The starting design was a nanobody directed at bacterial gas vesicle protein K. Every structure here, and every verdict on whether a mutation helped, hurt or made no difference, came from computation rather than measurement.

The target: MKSSPESLYLLDLGVLLKEIALRAKTEALGASEDDRGFALGRLTAMHEVISLMQQQAYAFGLEVKDIGLDGISPERDLV

The starting nanobody: QVQLVESGGGVVQPGRSLRLSCAASGFTFSTSLMGWYRQAPGKQRELVASIQPASLVANYADSVKGRFTISRDNSKNTMYLQMNSLKPEDTAVYYCAKLSYFSGGKPDYWGQGTQVTVSS

Folding the sequences together gives this model.
């Protein structure tokens, strides 16, 4: 089930993207006025990416934990 | 604040073993790509091994494959490097590193390093 290279790849890709997304949120909260547009743009992009990955997981009959994206909600965490 | 503290270095004879540890704090260890680097005198710092956060899949420099094993315990925020069949060429300062793709895929943070010396 999770032993194929593709499954392991997706699991770690998801975990690493979650780290990047949550860091984008932290950076947006701390951004100076000059950096705010860039920081919000990056956060919005991560919202879209994580949302897409979670919806595709459901469409394929996977749980988000199978791709490392449990414990994150774009609507809660990436706004 | 991020802290990475290496331990386990020392002076050993060729063919012997050492186990390095890296205690991590100040960041979410369980979602971080981690690695060991080393720097020999007069050389540039080089990647020795890295380990994925969830699958624990490891990658190794060719010079250490089959002799070194990287591992991690996410419940203890600790990464390890088991170094077997040590050679004089392995003499270096070994550094624990947190890698990040947020900053362009290079190490975000480094430990202070631990000396490993392999000599007869």
């Amino acid at each position: 089930m999770k032993s194929s290279p593709e499954s392991l790849y997706l699991l770690d890709l998801g975990v690493l993207l979650k780290e990047i997304a949550l860091r984008a949120k932290t950076e947006a909260l701390g951004a100076s006025e000059d950096d705010r547009g860039f920081a919000l743009g990056r956060l919005t992009a991560m919202h879209e990416v994580i949302s897409l990955m979670q919806q595709q997981a459901y469409a394929f009959g996977l749980e988000v934990k199978d791709i490392g994206l449990d414990g994150i909600s774009p609507e809660r965490d990436l706004v | 604040q991020v802290q990475l503290v290496e331990s386990g270095g020392g002076v050993v004879q060729p063919g012997r073993s050492l186990r390095l540890s890296c205690a991590a704090s100040g960041f979410t260890f369980s979602t971080s790509l981690m690695g060991w680097y080393r720097q020999a005198p007069g050389k540039q710092r080089e990647l020795v091994a890295s380990i994925q956060p969830a699958s624990l899949v490891a990658n190794y420099a060719d010079s250490v494959k089959g002799r070194f094993t990287i591992s991690r315990d996410n419940s203890k925020n600790t990464m390890y490097l088991q170094m077997n069949s040590l050679k004089p060429e392995d003499t270096a300062v070994y550094y624990c590193a947190k890698l990040s793709y947020f900053s362009g895929g290079k190490p975000d943070y480094w430990g202070q390093g631990t000396q490993v010396t392999v000599s007869s």

I'll number residues sequentially along each chain, without an antibody numbering scheme. The nanobody lay along a target helix. Its CDR2 loop, from Gln52 to Ser55, gathered around target Asp12, and Thr31 of CDR1 rested on target Val15 and Glu19. In CDR3, Lys98 and Asp108 formed salt bridges with target Glu19 and Arg23 respectively, while Tyr101 and Phe102 supplied aromatic packing.

## Mutant 1: position 52

The first mutation was Gln52 to Arg, replacing a side chain that leaned on target Asp12. The complex was predicted to hold together far less tightly than with the starting design, our incumbent. No reliable pose emerged. Arginine beside aspartate sounds attractive, but perhaps the longer side chain had no room.

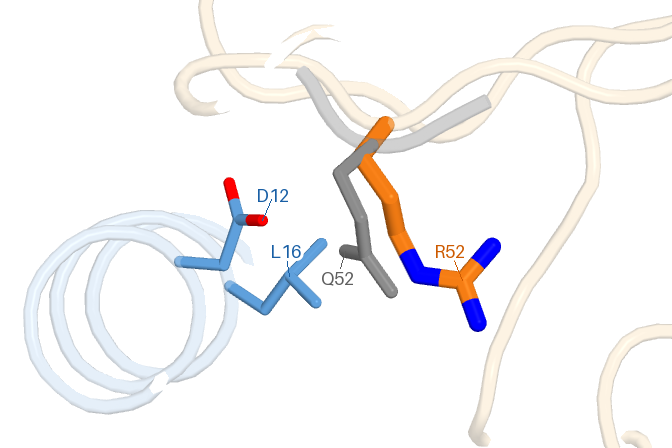
Gln52 to Arg near target Asp12 and Leu16, with the old side chain gray, the new one orange and target residues blue. Only one of the repeated predictions is pictured each time, with dashes for its possible hydrogen bonds; the text counts only contacts that most of the models share.

## Mutant 2: positions 30 and 54

Next came Ser30 to Tyr with Ala54 to Tyr. Ser30 grazed target Val15; Ala54 touched target Leu11 and hydrogen-bonded through its backbone to Asp12. My guess from the modelling was that the pair weakened binding. Tyr30 only brushed target Val15 and Lys18, and Tyr54 kept alanine's contacts, leaving the decline unexplained.

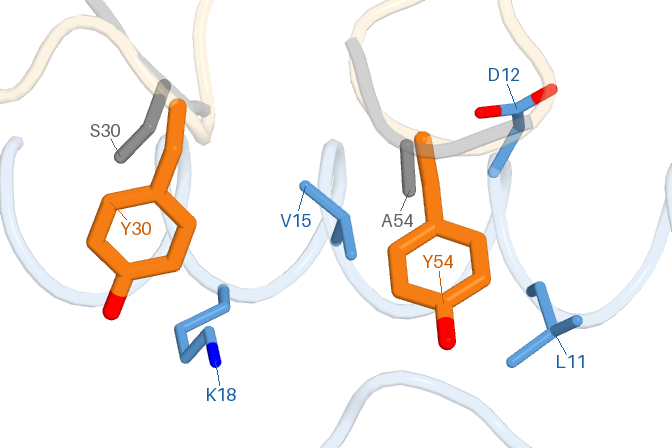
Ala54 to Tyr and Ser30 to Tyr, with target Leu11, Asp12, Val15 and Lys18.

## Mutant 3: position 100

Ser100 to Trp replaced a CDR3 residue hydrogen-bonded to target Arg23. The variant showed essentially unchanged predicted binding, so the incumbent stayed. Tryptophan spread over target Glu19, Ile20 and Arg23, but the binder's Thr31 lost contact with Glu19, and its Phe102 with Arg23. Gains and losses may have cancelled.

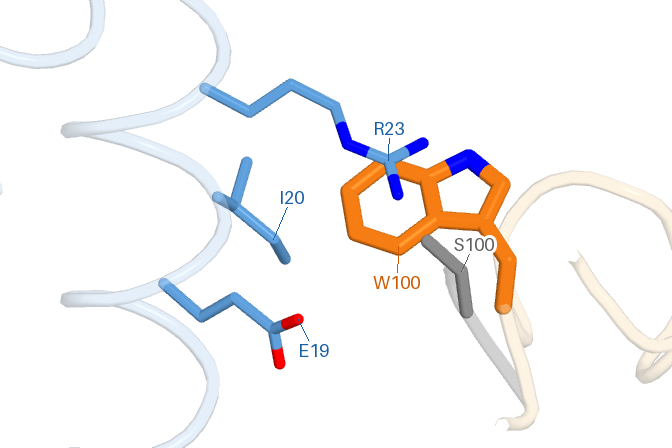
Ser100 to Trp, with target Glu19, Ile20 and Arg23.

## Mutant 4: position 31

Thr31 to Val changed the residue resting on target Val15 and Glu19. This complex was predicted to be tighter, and the mutant became the incumbent. Valine touched the same two residues. It has threonine's branched shape with a methyl replacing the hydroxyl, which probably suited Val15 and the hydrocarbon part of Glu19.

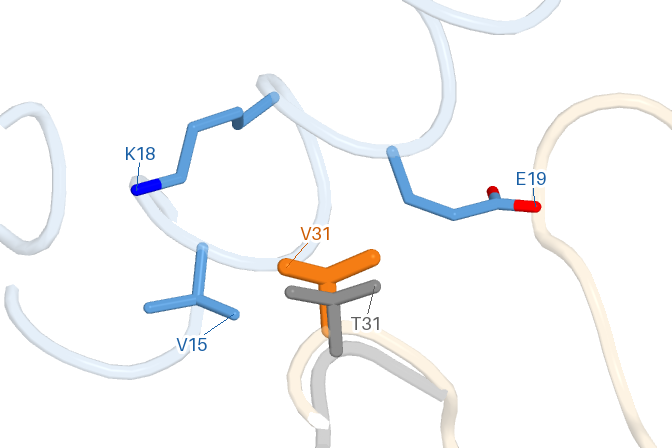
Thr31 to Val, with target Val15, Lys18 and Glu19.

## Mutant 5: position 52

Gln52 to Leu returned to the contact with target Asp12. The calculation led me to expect weaker binding. Leucine still reached Asp12, but a purely nonpolar side chain was probably a poorer neighbour for a carboxylate than an amide had been.

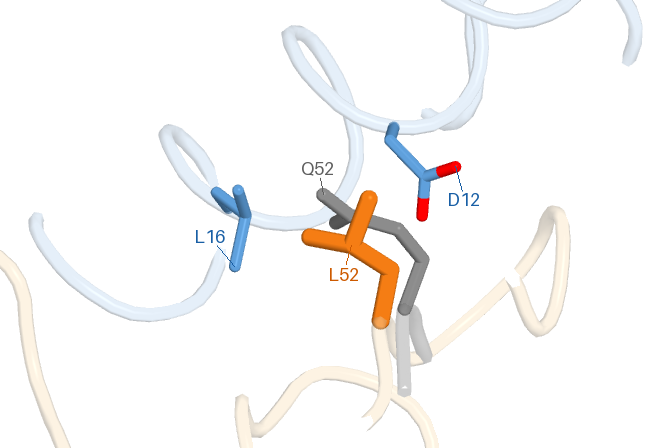
Gln52 to Leu, with target Asp12 and Leu16.

## Mutant 6: positions 55 and 57

Ser55 to Ile came with Val57 to Trp, both in CDR2. Ser55 touched target Leu8 and made backbone and side-chain hydrogen bonds to Asp12; Val57 merely skimmed Leu8. The variant showed far poorer computed binding and could not be placed confidently. Losing serine's hydroxyl was a plausible cause, as was added bulk at either site.

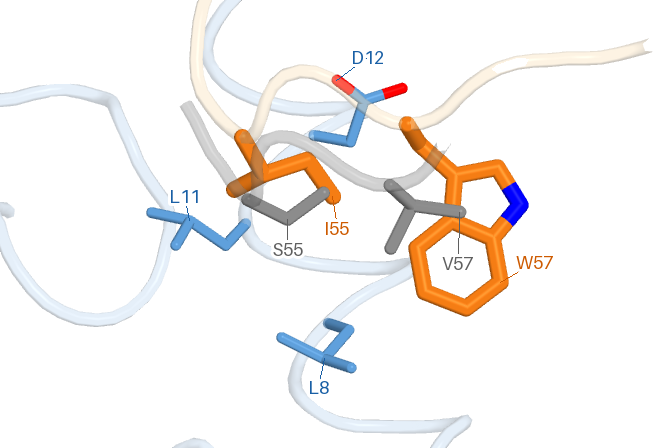
Ser55 to Ile and Val57 to Trp, with target Leu8, Leu11 and Asp12.

## Mutant 7: positions 54 and 100

Ala54 to Tyr was now paired with Ser100 to Tyr. The alanine met target Leu11 and Asp12, and in this incumbent the serine hydrogen-bonded to target Glu19. The modelled complex was far weaker than the incumbent's. Two large rings may have crowded the interface, but there was no trustworthy pose to check.

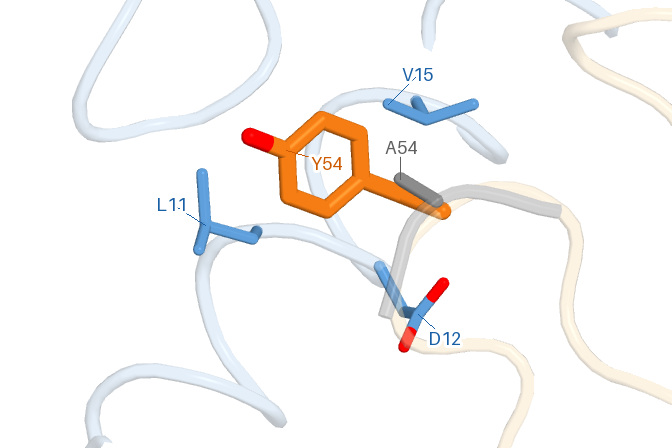
Ala54 to Tyr, with target Leu11, Asp12 and Val15.

## Mutant 8: positions 53 and 101

Here we had Pro53 to His and Tyr101 to Ile. Proline lay against target Val15 and Leu16, tyrosine against Leu16 and Ile20. My reading of the prediction was that binding weakened. His53 added packing on target Asp12 and a hydrogen bond to its backbone, while Ile101 kept only Leu16.

Elsewhere in the binder, Gln52 traded packing for a hydrogen bond to Asp12 and Val57 settled against target Leu8, but Val31 left target Val15 and Lys98 lost its salt bridge. Those losses apparently outweighed the gains.

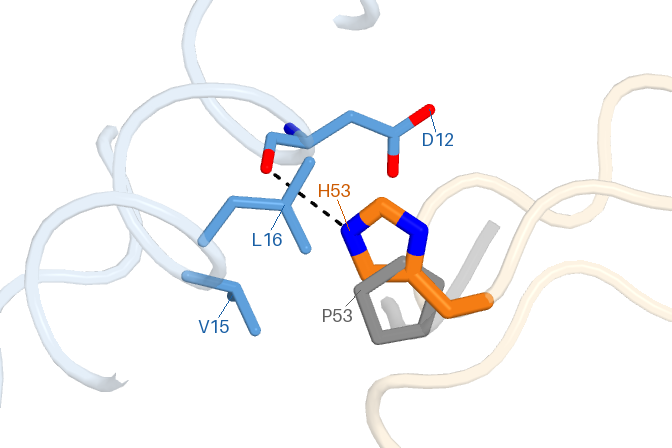
Pro53 to His, with target Asp12, Val15 and Leu16.

## Mutant 9: positions 55 and 102

Ser55 to His accompanied Phe102 to Trp. Serine held target Asp12, while phenylalanine nestled among target Ile20, Arg23, Ala24, Glu27 and Arg42. The variant showed much poorer predicted binding, with no dependable pose. Either larger side chain could have spoiled a close fit.

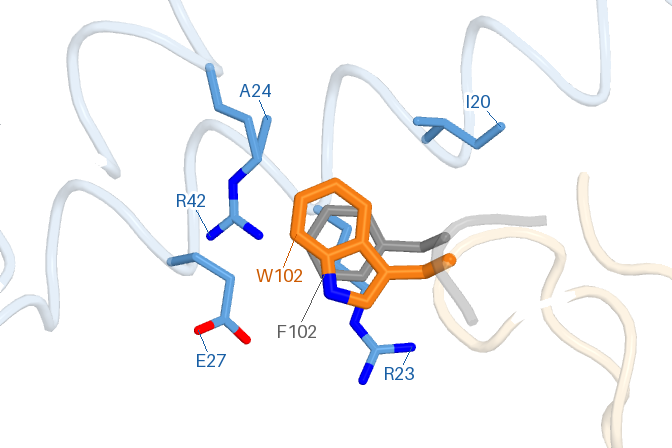
Phe102 to Trp, with target Ile20, Arg23, Ala24, Glu27 and Arg42.

## Mutant 10: positions 31 and 108

Val31 to Leu came with Asp108 to Ile. Valine sat on target Val15 and Glu19, and aspartate formed the salt bridge to target Arg23. The complex was computed to be tighter than the incumbent's, and both mutations were carried forward.

Leu31 kept valine's partners and also reached target Lys18. Ile108 scarcely met Arg23, and the binder's Tyr101 gained a hydrogen bond to Glu19. Leucine's longer reach may have helped, although this pair could not assign the credit.

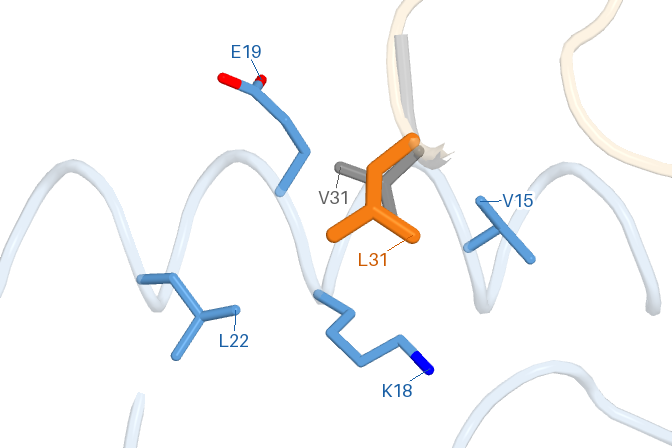
Val31 to Leu, with target Val15, Lys18, Glu19 and Leu22.

## Mutant 11: position 108

Ile108 to Trp altered that glancing contact with target Arg23. My guess from the computation was that binding stayed about the same, and the incumbent remained. Tryptophan did lie against Arg23, but the extra contact seemed to be worth little.

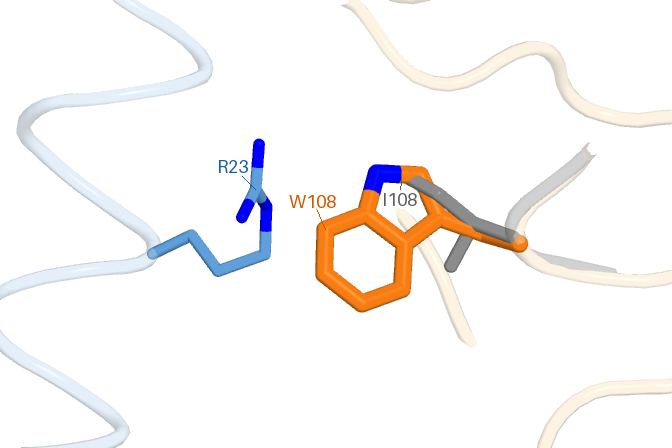
Ile108 to Trp, with target Arg23.

## Mutant 12: positions 55 and 101

Ser55 to Gly was combined with Tyr101 to Asn. Serine bonded to target Asp12; tyrosine covered target Leu16 and Ile20 and bonded to Glu19. The variant showed far poorer modelled binding, and its placement was uncertain. Glycine lacks the hydroxyl and asparagine the broad ring, so both loops may have lost their grip.

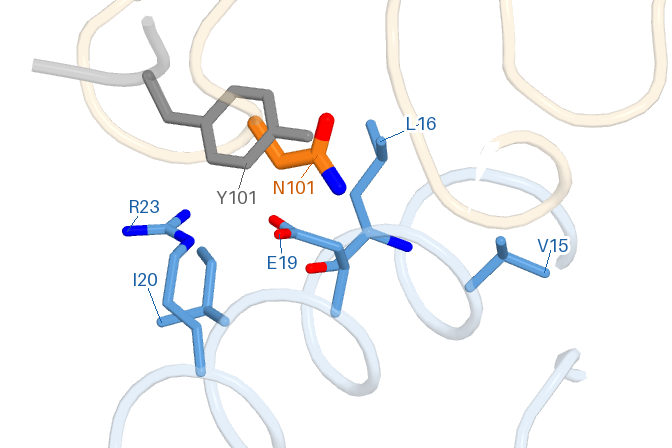
Tyr101 to Asn, laid onto the earlier design's pose, with target Val15, Leu16, Glu19, Ile20 and Arg23.

## Mutant 13: positions 54 and 101

Ala54 to Asn and Tyr101 to Met changed the contacts with target Leu11 and Asp12, and with Leu16, Glu19 and Ile20, respectively. The predicted complex was much weaker than the incumbent's and had no convincing arrangement. A polar amide may have suited Leu11 badly, and methionine lacked tyrosine's ring and hydroxyl.

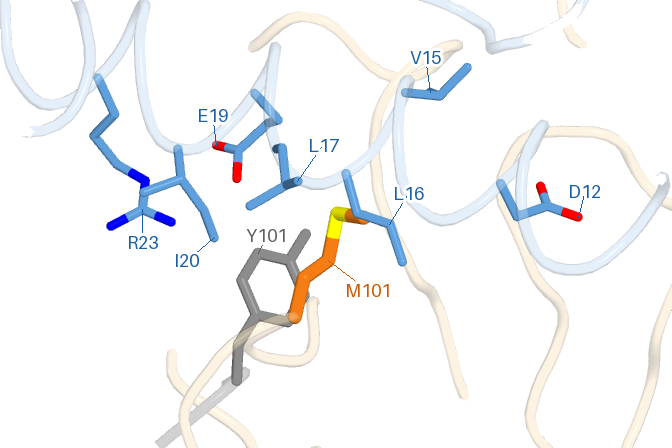
Tyr101 to Met, overlaid on the earlier design's pose, with target residues including Leu16, Glu19 and Ile20.

## Mutant 14: positions 53 and 54

Pro53 to Leu and Ala54 to Tyr replaced neighbours that together met target Leu11, Asp12, Val15 and Leu16. From the modelling, I expected greatly weakened binding. No firm pose was found. Adding bulk while removing proline's backbone constraint may have distorted CDR2.

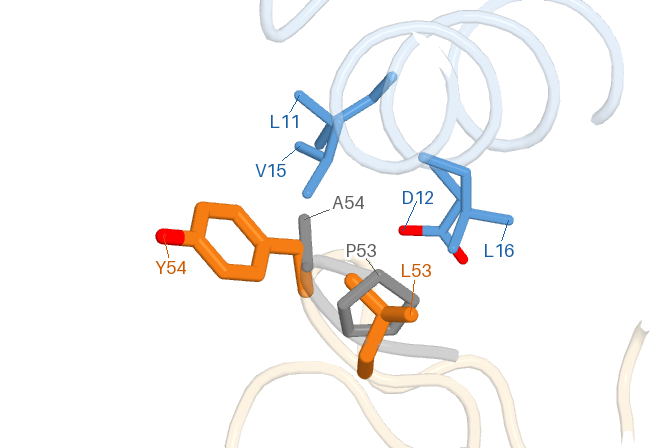
Pro53 to Leu and Ala54 to Tyr, with target Leu11, Asp12, Val15 and Leu16.

## Mutant 15: position 53

Pro53 to Arg changed only the residue lying on target Val15 and Leu16. The variant showed far poorer predicted binding, with no credible pose. A long, charged chain was presumably a poor substitute for a compact ring on this hydrophobic patch.

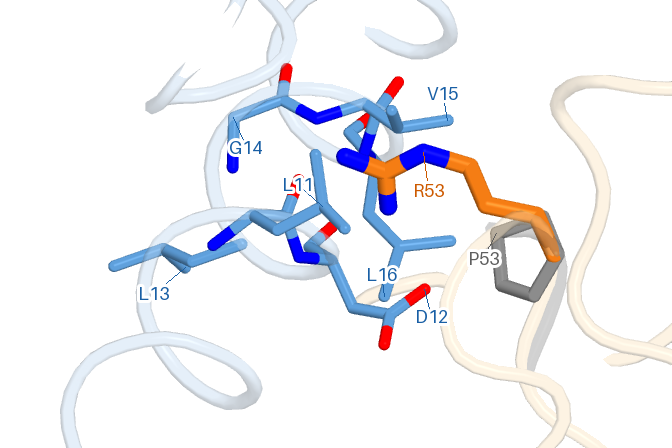
Pro53 to Arg, laid onto the earlier design's pose, with target residues Leu11 through Leu16.

## Mutant 16: position 108

Ile108 to Glu put an acid where isoleucine had grazed target Arg23. The complex was predicted to be about as tight as before, so isoleucine stayed. Glutamate formed a salt bridge with Arg23, and the binder's Tyr101 gained packing on target Glu19. Perhaps the ion pair only repaid the cost of shedding water.

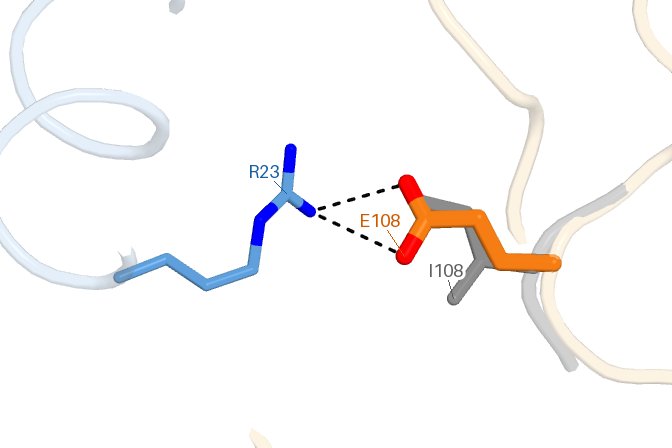
Ile108 to Glu, with target Arg23.

## Mutant 17: positions 31 and 52

Leu31 to Thr came with Gln52 to Leu. Leu31 had spanned target Val15, Lys18 and Glu19, and Gln52 had touched Asp12. My guess, following the prediction, was that binding weakened sharply. There was no reliable pose, but both incoming residues had fared worse in earlier single comparisons, so their costs may have added up.

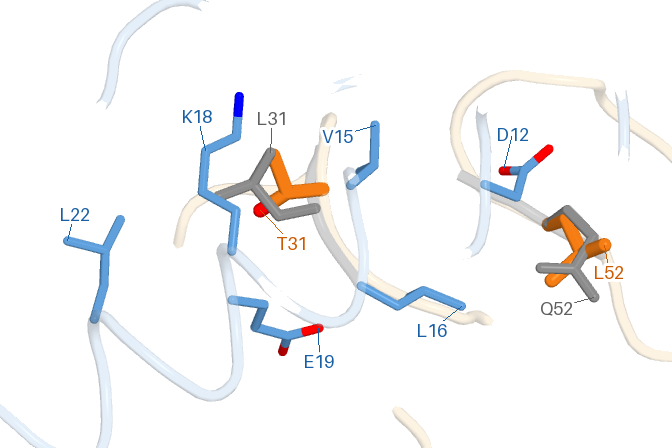
Leu31 to Thr and Gln52 to Leu, with target residues including Asp12, Val15, Lys18 and Glu19.

## Mutant 18: positions 53 and 55

Pro53 to Val joined Ser55 to Thr. Proline met target Val15 and Leu16, and serine met Leu8 and Asp12. The variant showed much poorer computed binding. Yet both replacements kept those contacts, Val53 added a backbone hydrogen bond and packing at Asp12, and Thr55 added packing on target Leu11 and Asp12. The binder's Leu31, however, lost target Val15 and Lys18, suggesting that a reshaped CDR2 pulled CDR1 away.

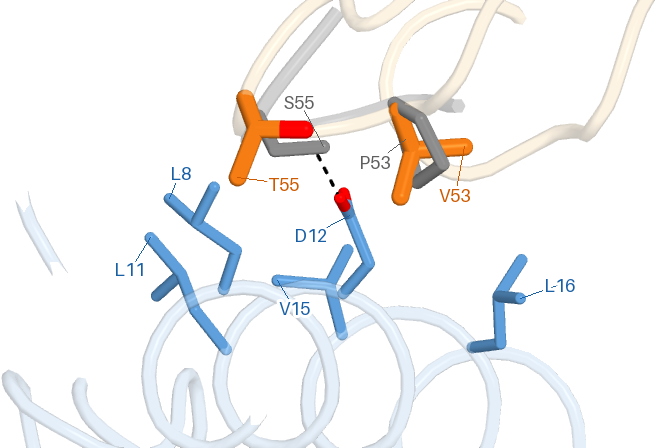
Ser55 to Thr and Pro53 to Val, with target Leu8, Leu11, Asp12, Val15 and Leu16.

## What this target wanted

The best design was mutant 10, carrying Thr31 to Leu, by way of valine, and Asp108 to Ile. It was predicted to bind far better than the start, with moderate confidence in its interface.

Its sequence: QVQLVESGGGVVQPGRSLRLSCAASGFTFSLSLMGWYRQAPGKQRELVASIQPASLVANYADSVKGRFTISRDNSKNTMYLQMNSLKPEDTAVYYCAKLSYFSGGKPIYWGQGTQVTVSS

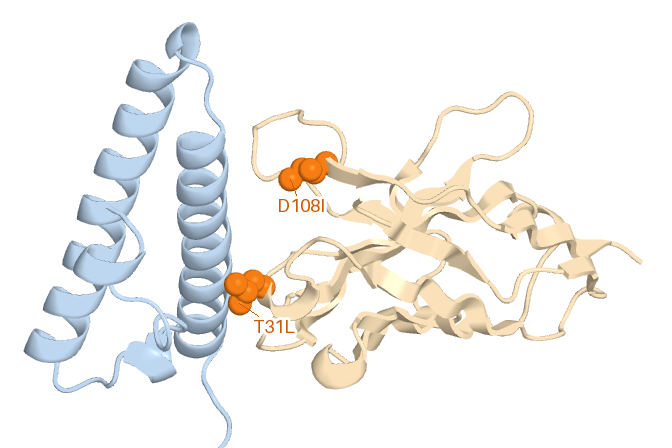
The final complex, with the target pale blue, the binder pale orange and side chains that differ from the start as orange spheres.

So what did the predictions favor? At binder position 31, they favored an aliphatic side chain over target Val15, Lys18 and Glu19. In CDR2, they favored the original residues: polar Gln52 beside target Asp12, rigid Pro53 on Val15 and Leu16, small Ala54 on Leu11, and Ser55 hydrogen-bonding to Asp12.

In CDR3, the best design kept aromatic Tyr101 across target Leu16, Glu19 and Ile20, along with Phe102 and the untested salt bridge from Lys98 to Glu19. The evidence for positions 54, 55, 101 and 102 came only from double mutants, so hold it loosely. Position 108 accepted aliphatic, aromatic and acidic side chains about equally.

The predictions argued against enlarging CDR2, adding arginine there just because an aspartate was nearby, and gaining contacts in one loop at the expense of another.